Tuning an antibody against limonene-1,2-epoxide hydrolase

The target was limonene-1,2-epoxide hydrolase from Mycobacteriaceae, an enzyme that opens epoxides with water. The site spanned a helix near its amino terminus, the acidic loop after it, and a neighbouring loop and strand.

Target sequence: MTSSELDTTANARTVETFLYALQDEDYDTVDAQLADNVLYQNYGYTTMRGRQRIMKLFRRGQGRMGFEVKLHRVAAEGNAVFTERTDALIFGPLRLQFWVVGVFEVHAGRITLWRDYFDAFDFFVKAPLRGLAGIFVPSLRPSL

Starting antibody variable domains: VH: EVQLQESGAELMKPGASVKISCKATGYELDFNKLEWIKQRPGHSLEWIGEIVHFQGKFYYNEKVKGKVTFTADASSNTAYMQLSSLTSEDSAVYYCARGKKSIDYWGQGTTLTVSS VL: DIELTQSPATLSVTPGDSVSLSCRASQSVDHYLHWYQQKSHESPRLLIKYTYFSMSGIPSRFSGSGSGTDFTLSINSVETEDFGVYFCQQGDGEPATFGGGTKLDIK

Predicted complex (target, then binder):
């Protein structure tokens, strides 16, 4: 394995560590993966800059809002890491599950960019309807 | 810091019932899951079930249905597991635990001994 | 239920030896395979989660590898504090299930 391949492998591992730590609500580990000036984007909708602001958001949701992830594919090229995922946002009995592709950038072992791309109809219409259906009909509850 | 404190060891006779408690601190049962795990001497760990208090639901391993009953008291942040109709097969250490996909916090364990 | 088969059941080693512990799943669990250490009279301790990721405070001599159905916990240069039982656990399917354990004994 070449030095370049070890670097891209390490970058992919940084992103995986970040996502799994977020799922586990291990916010100390989450914090350690983020650069001070990290940019968090939901493409076309929201942008938030700064590790402290992002971590404040996550810690405020601890125990009240959940995150789960299933990583389908992870690929790294240079400083970029691409993820194909199914994510779930959990608000008590409501489970909002959707397919997402993310682009991350990693510099000096820390995430500088987290940008997610998801289908608007799926996220704003289908996922909420499926989540609500799952509250009233347990067999319809989304799962990873 | 999350801490899970279980009730003390129990010595019981066959046919009796026992209730094991698990008090959580740094961890709110209203918003989180809590797991129960059994370990017989010389055996592996066996998932018993979980309390999902914010859904008002209790989930049990199919293998322990009818044996185990969960309850929870959100005001004291304490979960309970009752085992009924005890047999020697129920002699084990019982852990309450916290986790999602993995289990990162464990109670100290409650040793249950069932002997005639 | 997803069955996890650990091998060997017992390893007898001398401190300084390097060992590998195997865990095989009856179906793919992706990377949702976790490793625990349990010392005598103690609760289990999570060592490695999601196949590769060491918990805080776990010595670097512990590492995990694998994917899908075949997983390995490696301990380089075993120390006397490492003796105990090691369990794997899958968190992909429901219910969560554990392997039978590998006992690491002093030779």
């Amino acid at each position: 394995m070449t030095s370049s391949e070890l670097d891209t492998t390490a970058n992919a591992r940084t992103v995986e560590t970040f996502l799994y730590a977020l799922q586990d609500e291990d916010y100390d580990t989450v914090d350690a993966q983020l650069a001070d000036n990290v940019l968090y984007q939901n493409y076309g909708y929201t942008t938030m800059r700064g590790r402290q602001r992002i971590m404040k958001l996550f810690r405020r949701g601890q125990g009240r809002m959940g995150f789960e992830v299933k990583l389908h594919r992870v690929a790294a090229e240079g400083n970029a890491v691409f993820t194909e995922r199914t994510d779930a946002l959990i608000f008590g009995p409501l489970r909002l599950q959707f397919w997402v592709v993310g682009v991350f950038e990693v510099h000096a072992g820390r995430i500088t960019l987290w940008r997610d791309y998801f289908d608007a109809f799926d996220f704003f219409v289908k996922a909420p309807l499926r989540g609500l259906a799952g509250i009233f009909v347990p067999s319809l509850r989304p799962s990873l | 810091e999350v801490q899970l404190q279980e009730s003390g060891a129990e010595l019981m006779k066959p046919g009796a019932s026992v209730k094991i408690s698990c008090k959580a601190t740094g961890y709110e049962l209203d918003f989180n899951k809590l797991e129960w795990i059994k370990q017989r001497p010389g055996h592996s760990l066996e998932w018993i079930g979980e309390i999902v208090h914010f859904q008002g639901k209790f989930y049990y391993n199919e293998k322990v249905k009818g044996k185990v009953t969960f309850t929870a008291d959100a005001s004291s942040n304490t979960a309970y597991m009752q085992l009924s109709s005890l047999t020697s097969e129920d002699s084990a250490v019982y852990y309450c635990a916290r986790g999602k996909k993995s289990i990162d916090y464990w109670g100290q364990g409650t040793t249950l001994t069932v002997s005639s | 239920d997803i069955e996890l088969t650990q091998s060997p059941a017992t390893l007898s080693v001398t401190p300084g030896d390097s060992v590998s512990l195997s865990c095989r799943a009856s179906q793919s669990v992706d990377h949702y395979l976790h490793w625990y250490q349990q010392k005598s009279h103690e609760s289990p301790r999570l060592l490695i989660k999601y196949t590769y990721f060491s918990m805080s405070g776990i010595p670097s001599r512990f590492s995990g590898s694998g994917s899908g159905t075949d997983f390995t916990l490696s301990i380089n240069s075993v120390e006397t504090e490492d003796f105990g039982v090691y369990f794997c656990q899958q968190g992909d399917g429901e219910p969560a299930t554990f392997g039978g354990g590998t006992k690491l004994d002093i030779k």

Numbering runs sequentially along each chain rather than following an antibody scheme. All structures and effects on binding were computed from predicted interfaces, not measured.

At the start, the light chain lay along the target's helix from Arg13 to Asp24, while the heavy chain reached the target's Glu25, Gly63, Arg64 and Glu68. This design was the first lead.

Round 1 made heavy-chain Phe31Gln + light-chain Tyr50Leu, and under these changes predicted binding was far worse. Phe31 had rested against the target's Gly63 and Arg64, while Tyr50 had packed on its Tyr20 and Asp24 and hydrogen-bonded to Gln23 and Asp24. The variant could not be placed reliably, and either loss might have been responsible.

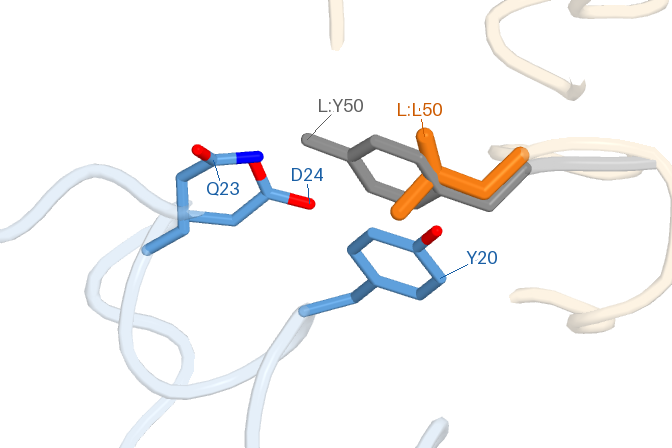
Light-chain Tyr50Leu is overlaid on the earlier pose near target Tyr20, Gln23 and Asp24, with the old side chain gray, the new orange and target residues blue. The close-ups each come from a single predicted structure, whose polar contacts are dashed; the description keeps to bonds found in a majority of the models.

In round 2, modelled binding by heavy-chain Asn32Pro + light-chain Tyr50Leu trailed far behind the current lead. Again no dependable pose emerged. Asn32 had only grazed the target's Glu25 and Gly63, so suspicion fell on the repeated loss of Tyr50, although proline could also have distorted its loop.

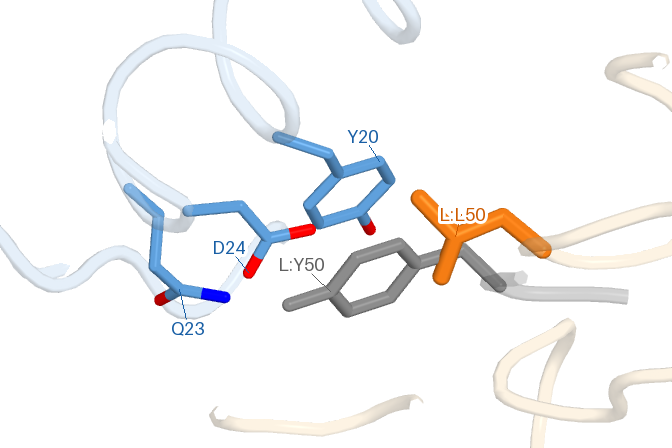
Light-chain Tyr50Leu is shown with target Tyr20, Gln23 and Asp24.

Round 3 set heavy-chain Phe31Asp + light-chain Tyr52Asp against the current lead, and the prediction came out better. Asp31 merely brushed the target's Gln62, and Asp52 gave up the tyrosine's packing on target Arg13. The antibody shifted, releasing target Gly92 and Pro93 and bringing light-chain His31 against target Lys70 and the Val69 backbone. The aspartates' own contacts did not explain the gain. Both were carried forward.

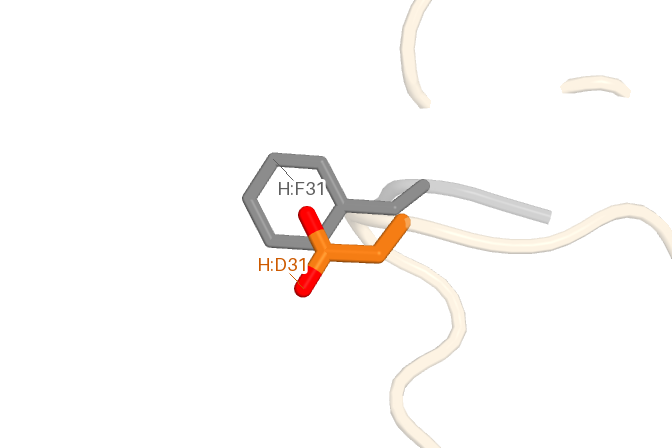
Heavy-chain Phe31Asp is shown with the old binder overlaid on the new pose and no target residue near enough to draw.

Round 4, heavy-chain Phe54Leu + light-chain Phe53Leu, seemed to hurt predicted binding. Position 54 traded packing on the target's Gln62 for a faint touch on Arg64, and position 53 kept target Arg13, Glu16 and Tyr20 but lost Thr17. In the shifted pose, light-chain Asp52 paired with target Arg13 but also approached the like-charged Glu16. Thinner packing and repulsion may both have contributed.

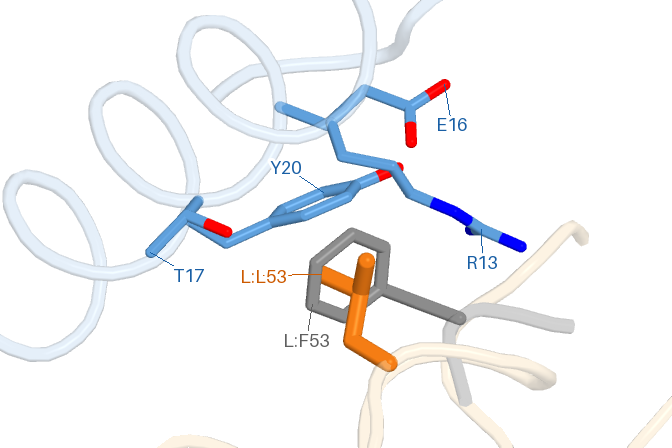
Light-chain Phe53Leu is shown with target Arg13, Glu16, Thr17 and Tyr20.

With heavy-chain Lys100Arg + Ser102Thr + light-chain Phe53Ser in round 5, computed affinity fell sharply. Lys100 had formed a salt bridge with the target's Glu25, Ser102 had skimmed its Asp24, and Phe53 had covered its helix. Serine could hardly replace that ring, but without a credible pose the changes could not be separated.

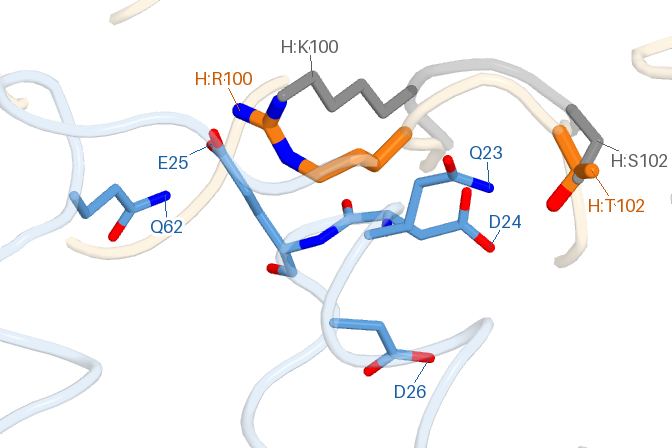
Heavy-chain Lys100Arg + Ser102Thr is overlaid on the earlier pose near target Gln23, Asp24, Glu25, Asp26 and Gln62.

Under round 6's heavy-chain Asp104Gly + light-chain Tyr50Gly, binding was predicted to be much weaker. Asp104 had sat near the target's like-charged Asp26, so removing it might have eased repulsion. Glycine at position 50, however, erased the side chain that engaged target Tyr20, Gln23 and Asp24, and no convincing complex formed.

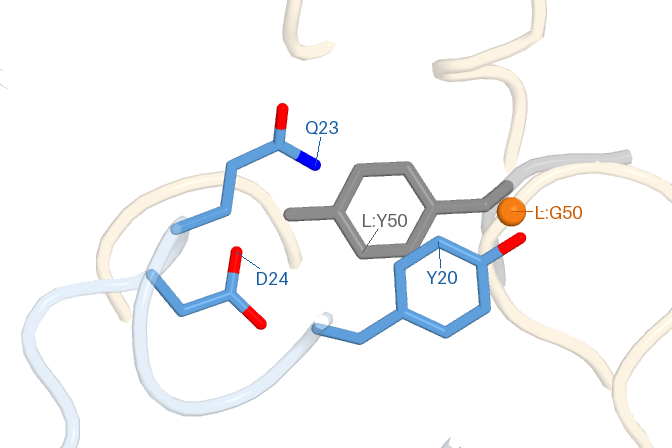
Light-chain Tyr50Gly is overlaid on the earlier pose near target Tyr20, Gln23 and Asp24.

In round 7, predicted binding by light-chain Tyr32Phe + Tyr50Phe fell well short of the current lead's, and the pose was uncertain. Both rings remained, but Tyr32 had hydrogen-bonded to the target's Glu68, and Tyr50 to its Gln23 and Asp24. At least one of the two hydroxyls apparently mattered.

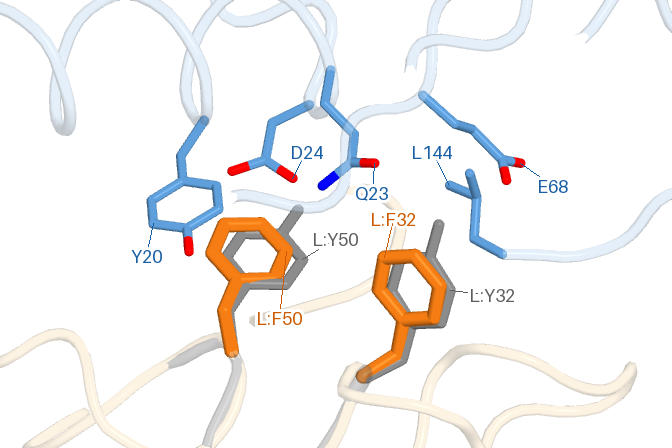
Light-chain Tyr32Phe + Tyr50Phe is overlaid on the earlier pose near target Tyr20, Gln23, Asp24, Glu68 and Leu144.

Round 8 compared heavy-chain Asp31Ser + light-chain Tyr50Val + Ser54Val with the current lead, and modelled binding was far poorer. No trustworthy pose resulted. Asp31 had made little contact, and Ser54 had bonded to the target's Arg13 through backbone atoms that valine also has. Losing Tyr50's reach and hydroxyl was the likeliest cause.

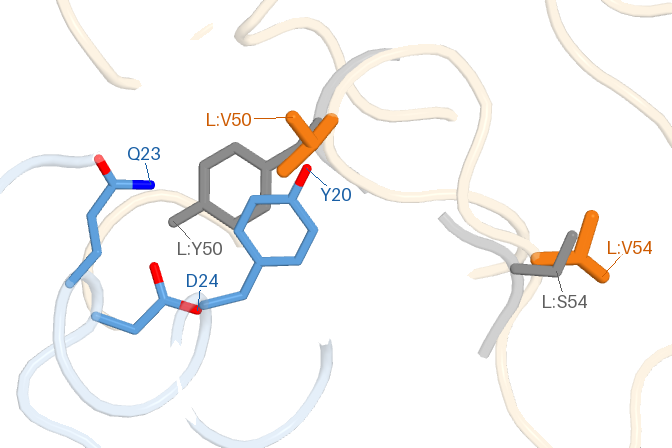
Light-chain Tyr50Val + Ser54Val is overlaid on the earlier pose near target Tyr20, Gln23 and Asp24.

Round 9, heavy-chain Lys101Arg + Ser102His + light-chain Tyr32Leu, appeared to help predicted binding. Arg101 kept the salt bridge to the target's Glu68 and now packed on its Gln23 and Asp24. His102 reached beyond serine to pack on and hydrogen-bond with target Asp26. Leu32 gave up the bond to target Glu68 and settled against Tyr20, while a pose shift brought light-chain His31 to target Arg13 and Glu16. Larger hydrogen-bond donors plausibly suited the acidic loop, though the credit was shared. All three changes were kept.

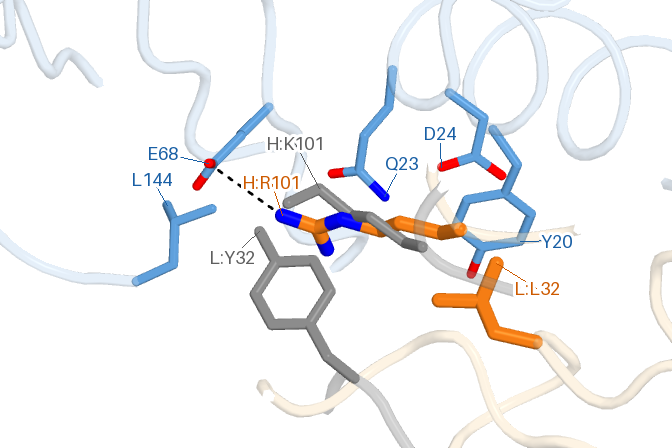
Heavy-chain Lys101Arg + light-chain Tyr32Leu is shown with target Tyr20, Gln23, Asp24, Glu68 and Leu144.

For heavy-chain Lys57Arg + light-chain Tyr50Glu in round 10, expected affinity dropped steeply. Lys57 had made no lasting contact, whereas Tyr50 had packed on the target's Tyr20, Ala21 and Asp24, hydrogen-bonding to Asp24 and the Tyr20 backbone. The variant found no reliable pose, perhaps because glutamate removed the ring and brought negative charge to an acidic patch.

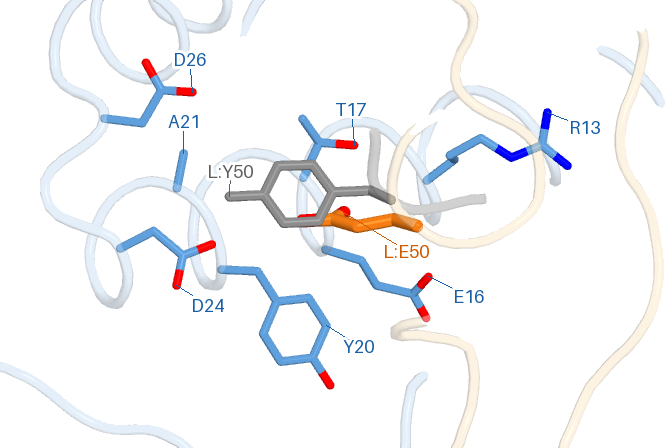
Light-chain Tyr50Glu is shown with target Arg13, Glu16, Thr17, Tyr20, Ala21, Asp24 and Asp26.

Under heavy-chain Arg98Lys + light-chain Tyr50Ser in round 11, computed binding was far worse, with no well-defined pose. Arg98 had not steadily touched the target, though it may have supported its loop. Serine kept a hydroxyl at position 50 but probably lacked the length to reach target Asp24.

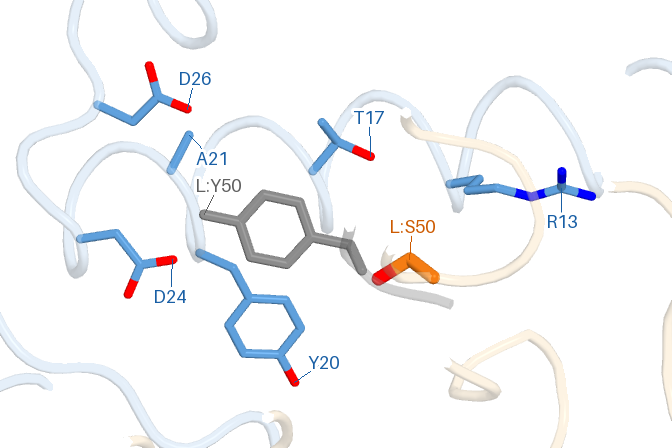
Light-chain Tyr50Ser is shown with target Arg13, Thr17, Tyr20, Ala21, Asp24 and Asp26.

In round 12, predicted binding by heavy-chain Lys33Tyr + Phe54Ala surpassed that of the current lead. Lys33 had scarcely reached the target's Glu25, but tyrosine hydrogen-bonded to it and packed on both it and Gly63. Ala54 sat snugly against target Gly63, which phenylalanine had only grazed. Glycine leaves the backbone exposed, so a flat ring and a small methyl group may both have fitted closely. The pair was carried forward.

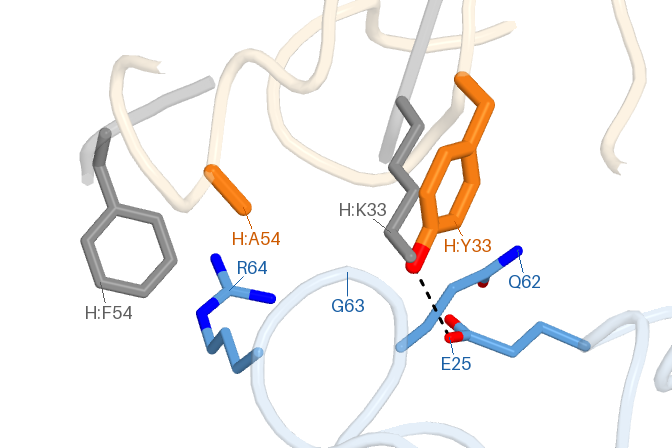
Heavy-chain Lys33Tyr + Phe54Ala is shown with target Glu25, Gln62, Gly63 and Arg64.

Round 13 put heavy-chain Arg101Asn + light-chain Asp30Thr + His31Ser against the current lead, and the predictions were about equal. Salt bridges from Arg101 to the target's Asp24 and Glu68, and from Asp30 to its Lys70, disappeared. Instead, Asn101 hydrogen-bonded to target Asp24 and Thr30 to Tyr20, while Ser31 bonded to Arg13 in place of histidine's bond to Glu16. Neutral polar contacts seemingly compensated, and the lead was unchanged.

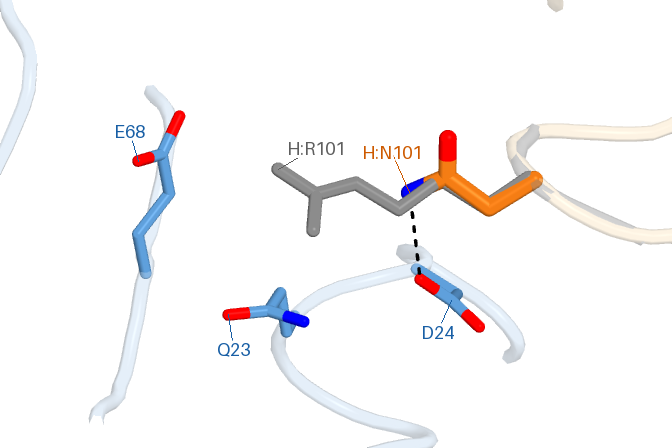
Heavy-chain Arg101Asn is shown with target Gln23, Asp24 and Glu68.

Round 14, heavy-chain Asp31Trp + light-chain Asp30Trp, looked harmful to modelled binding. In the current lead, Asp31 had paired with the target's Arg64 and made a backbone hydrogen bond to Gln62, while Asp30 had paired with target Lys70. The tryptophans only packed, on target Arg64 and Leu71 respectively. Bulk was apparently a poor substitute for polar pairing.

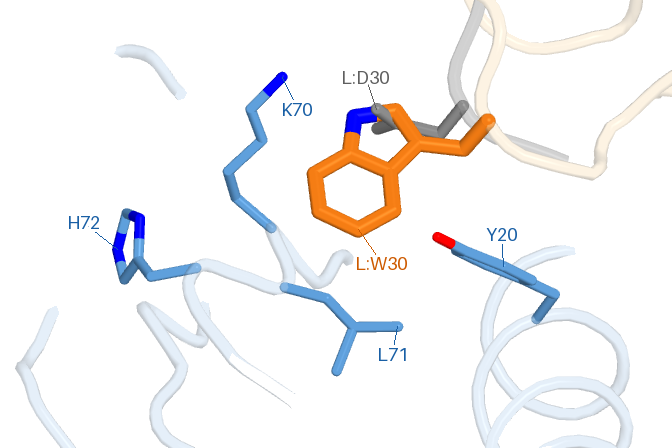
Light-chain Asp30Trp is shown with target Tyr20, Lys70, Leu71 and His72.

With heavy-chain Tyr33Thr + Arg101Leu in round 15, predicted affinity was sharply down. Thr33 lost the tyrosine's hold on the target's Glu25 and Gly63, and heavy-chain Lys100 stopped packing on Glu25. Leu101 still lay against target Gln23 and Asp24 but, unlike the earlier asparagine, offered no hydrogen bond to replace the salt bridges. Both changes probably left acidic groups short of partners.

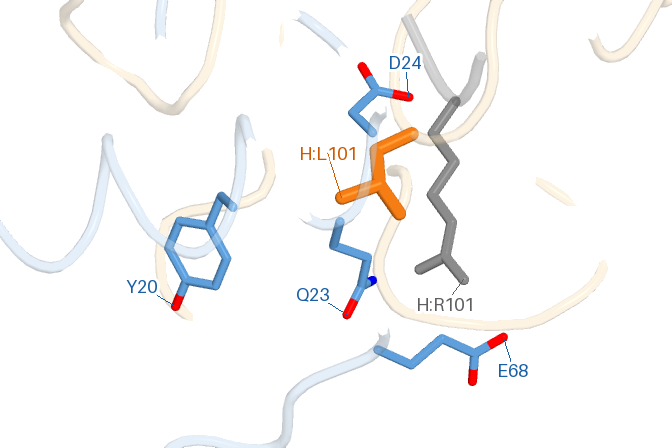
Heavy-chain Arg101Leu is shown with target Tyr20, Gln23, Asp24 and Glu68.

Under round 16's heavy-chain Lys100Arg + light-chain Asp30His + Leu32Phe, expected binding was much worse. Arg100 kept the salt bridge to the target's Glu25 and bonded to the Gln23 backbone, but lost lysine's packing on Asp24 and Glu25. His30 let go of target Lys70. Phe32 still packed on target Tyr20, and light-chain His31 moved there too, leaving target Arg13 and Glu16. These losses may have added up.

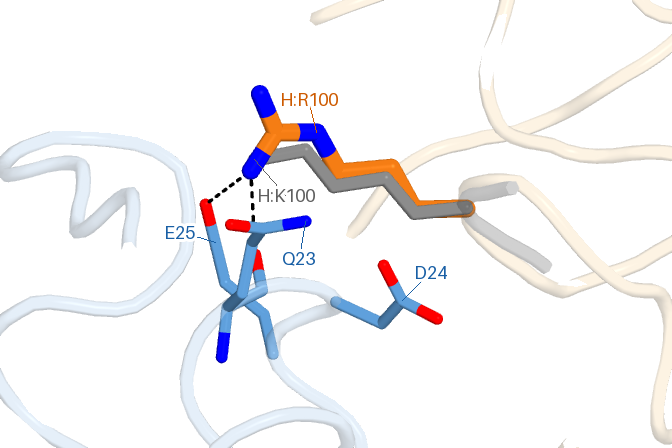
Heavy-chain Lys100Arg is shown with target Gln23, Asp24 and Glu25.

The best design overall came from round 12, with a confidently modelled interface and far better predicted binding than the start. It carried heavy-chain Phe31Asp + Lys33Tyr + Phe54Ala + Lys101Arg + Ser102His and light-chain Tyr32Leu + Tyr52Asp.

Final sequence: VH: EVQLQESGAELMKPGASVKISCKATGYELDDNYLEWIKQRPGHSLEWIGEIVHAQGKFYYNEKVKGKVTFTADASSNTAYMQLSSLTSEDSAVYYCARGKRHIDYWGQGTTLTVSS VL: DIELTQSPATLSVTPGDSVSLSCRASQSVDHLLHWYQQKSHESPRLLIKYTDFSMSGIPSRFSGSGSGTDFTLSINSVETEDFGVYFCQQGDGEPATFGGGTKLDIK

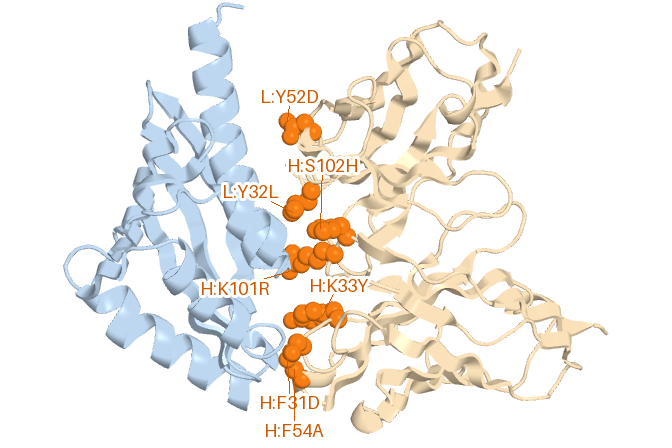
The whole final complex is shown with the target pale blue, the binder pale orange and side chains differing from the start as orange spheres.

Against the target's helix, the predictions favored light-chain Tyr50, with its ring on target Tyr20 and a hydrogen bond to Asp24. Every variant replacing it lost a reliable pose, although none changed it alone. Light-chain Phe53 and Leu32 supplied the flanking packing.

Around the target's acidic Asp24, Glu25, Asp26 and Glu68, they favored positive charges and hydrogen-bond donors: heavy-chain Tyr33, Lys100, Arg101 and His102, with light-chain Lys49. Asparagine at heavy-chain 101 was tolerated in combination, and a small heavy-chain Ala54 fitted against target Gly63. At the edges, heavy-chain Asp31 and light-chain Asp30 and Asp52 met the target's Arg64, Lys70 and Arg13, respectively.

As far as grouped changes could show, the predictions argued against shrinking light-chain Tyr50 or Phe53 or heavy-chain Tyr33, placing arginine at heavy-chain 100 or phenylalanine at light-chain 32, and trading polar partners of the target's charged residues for hydrophobic bulk.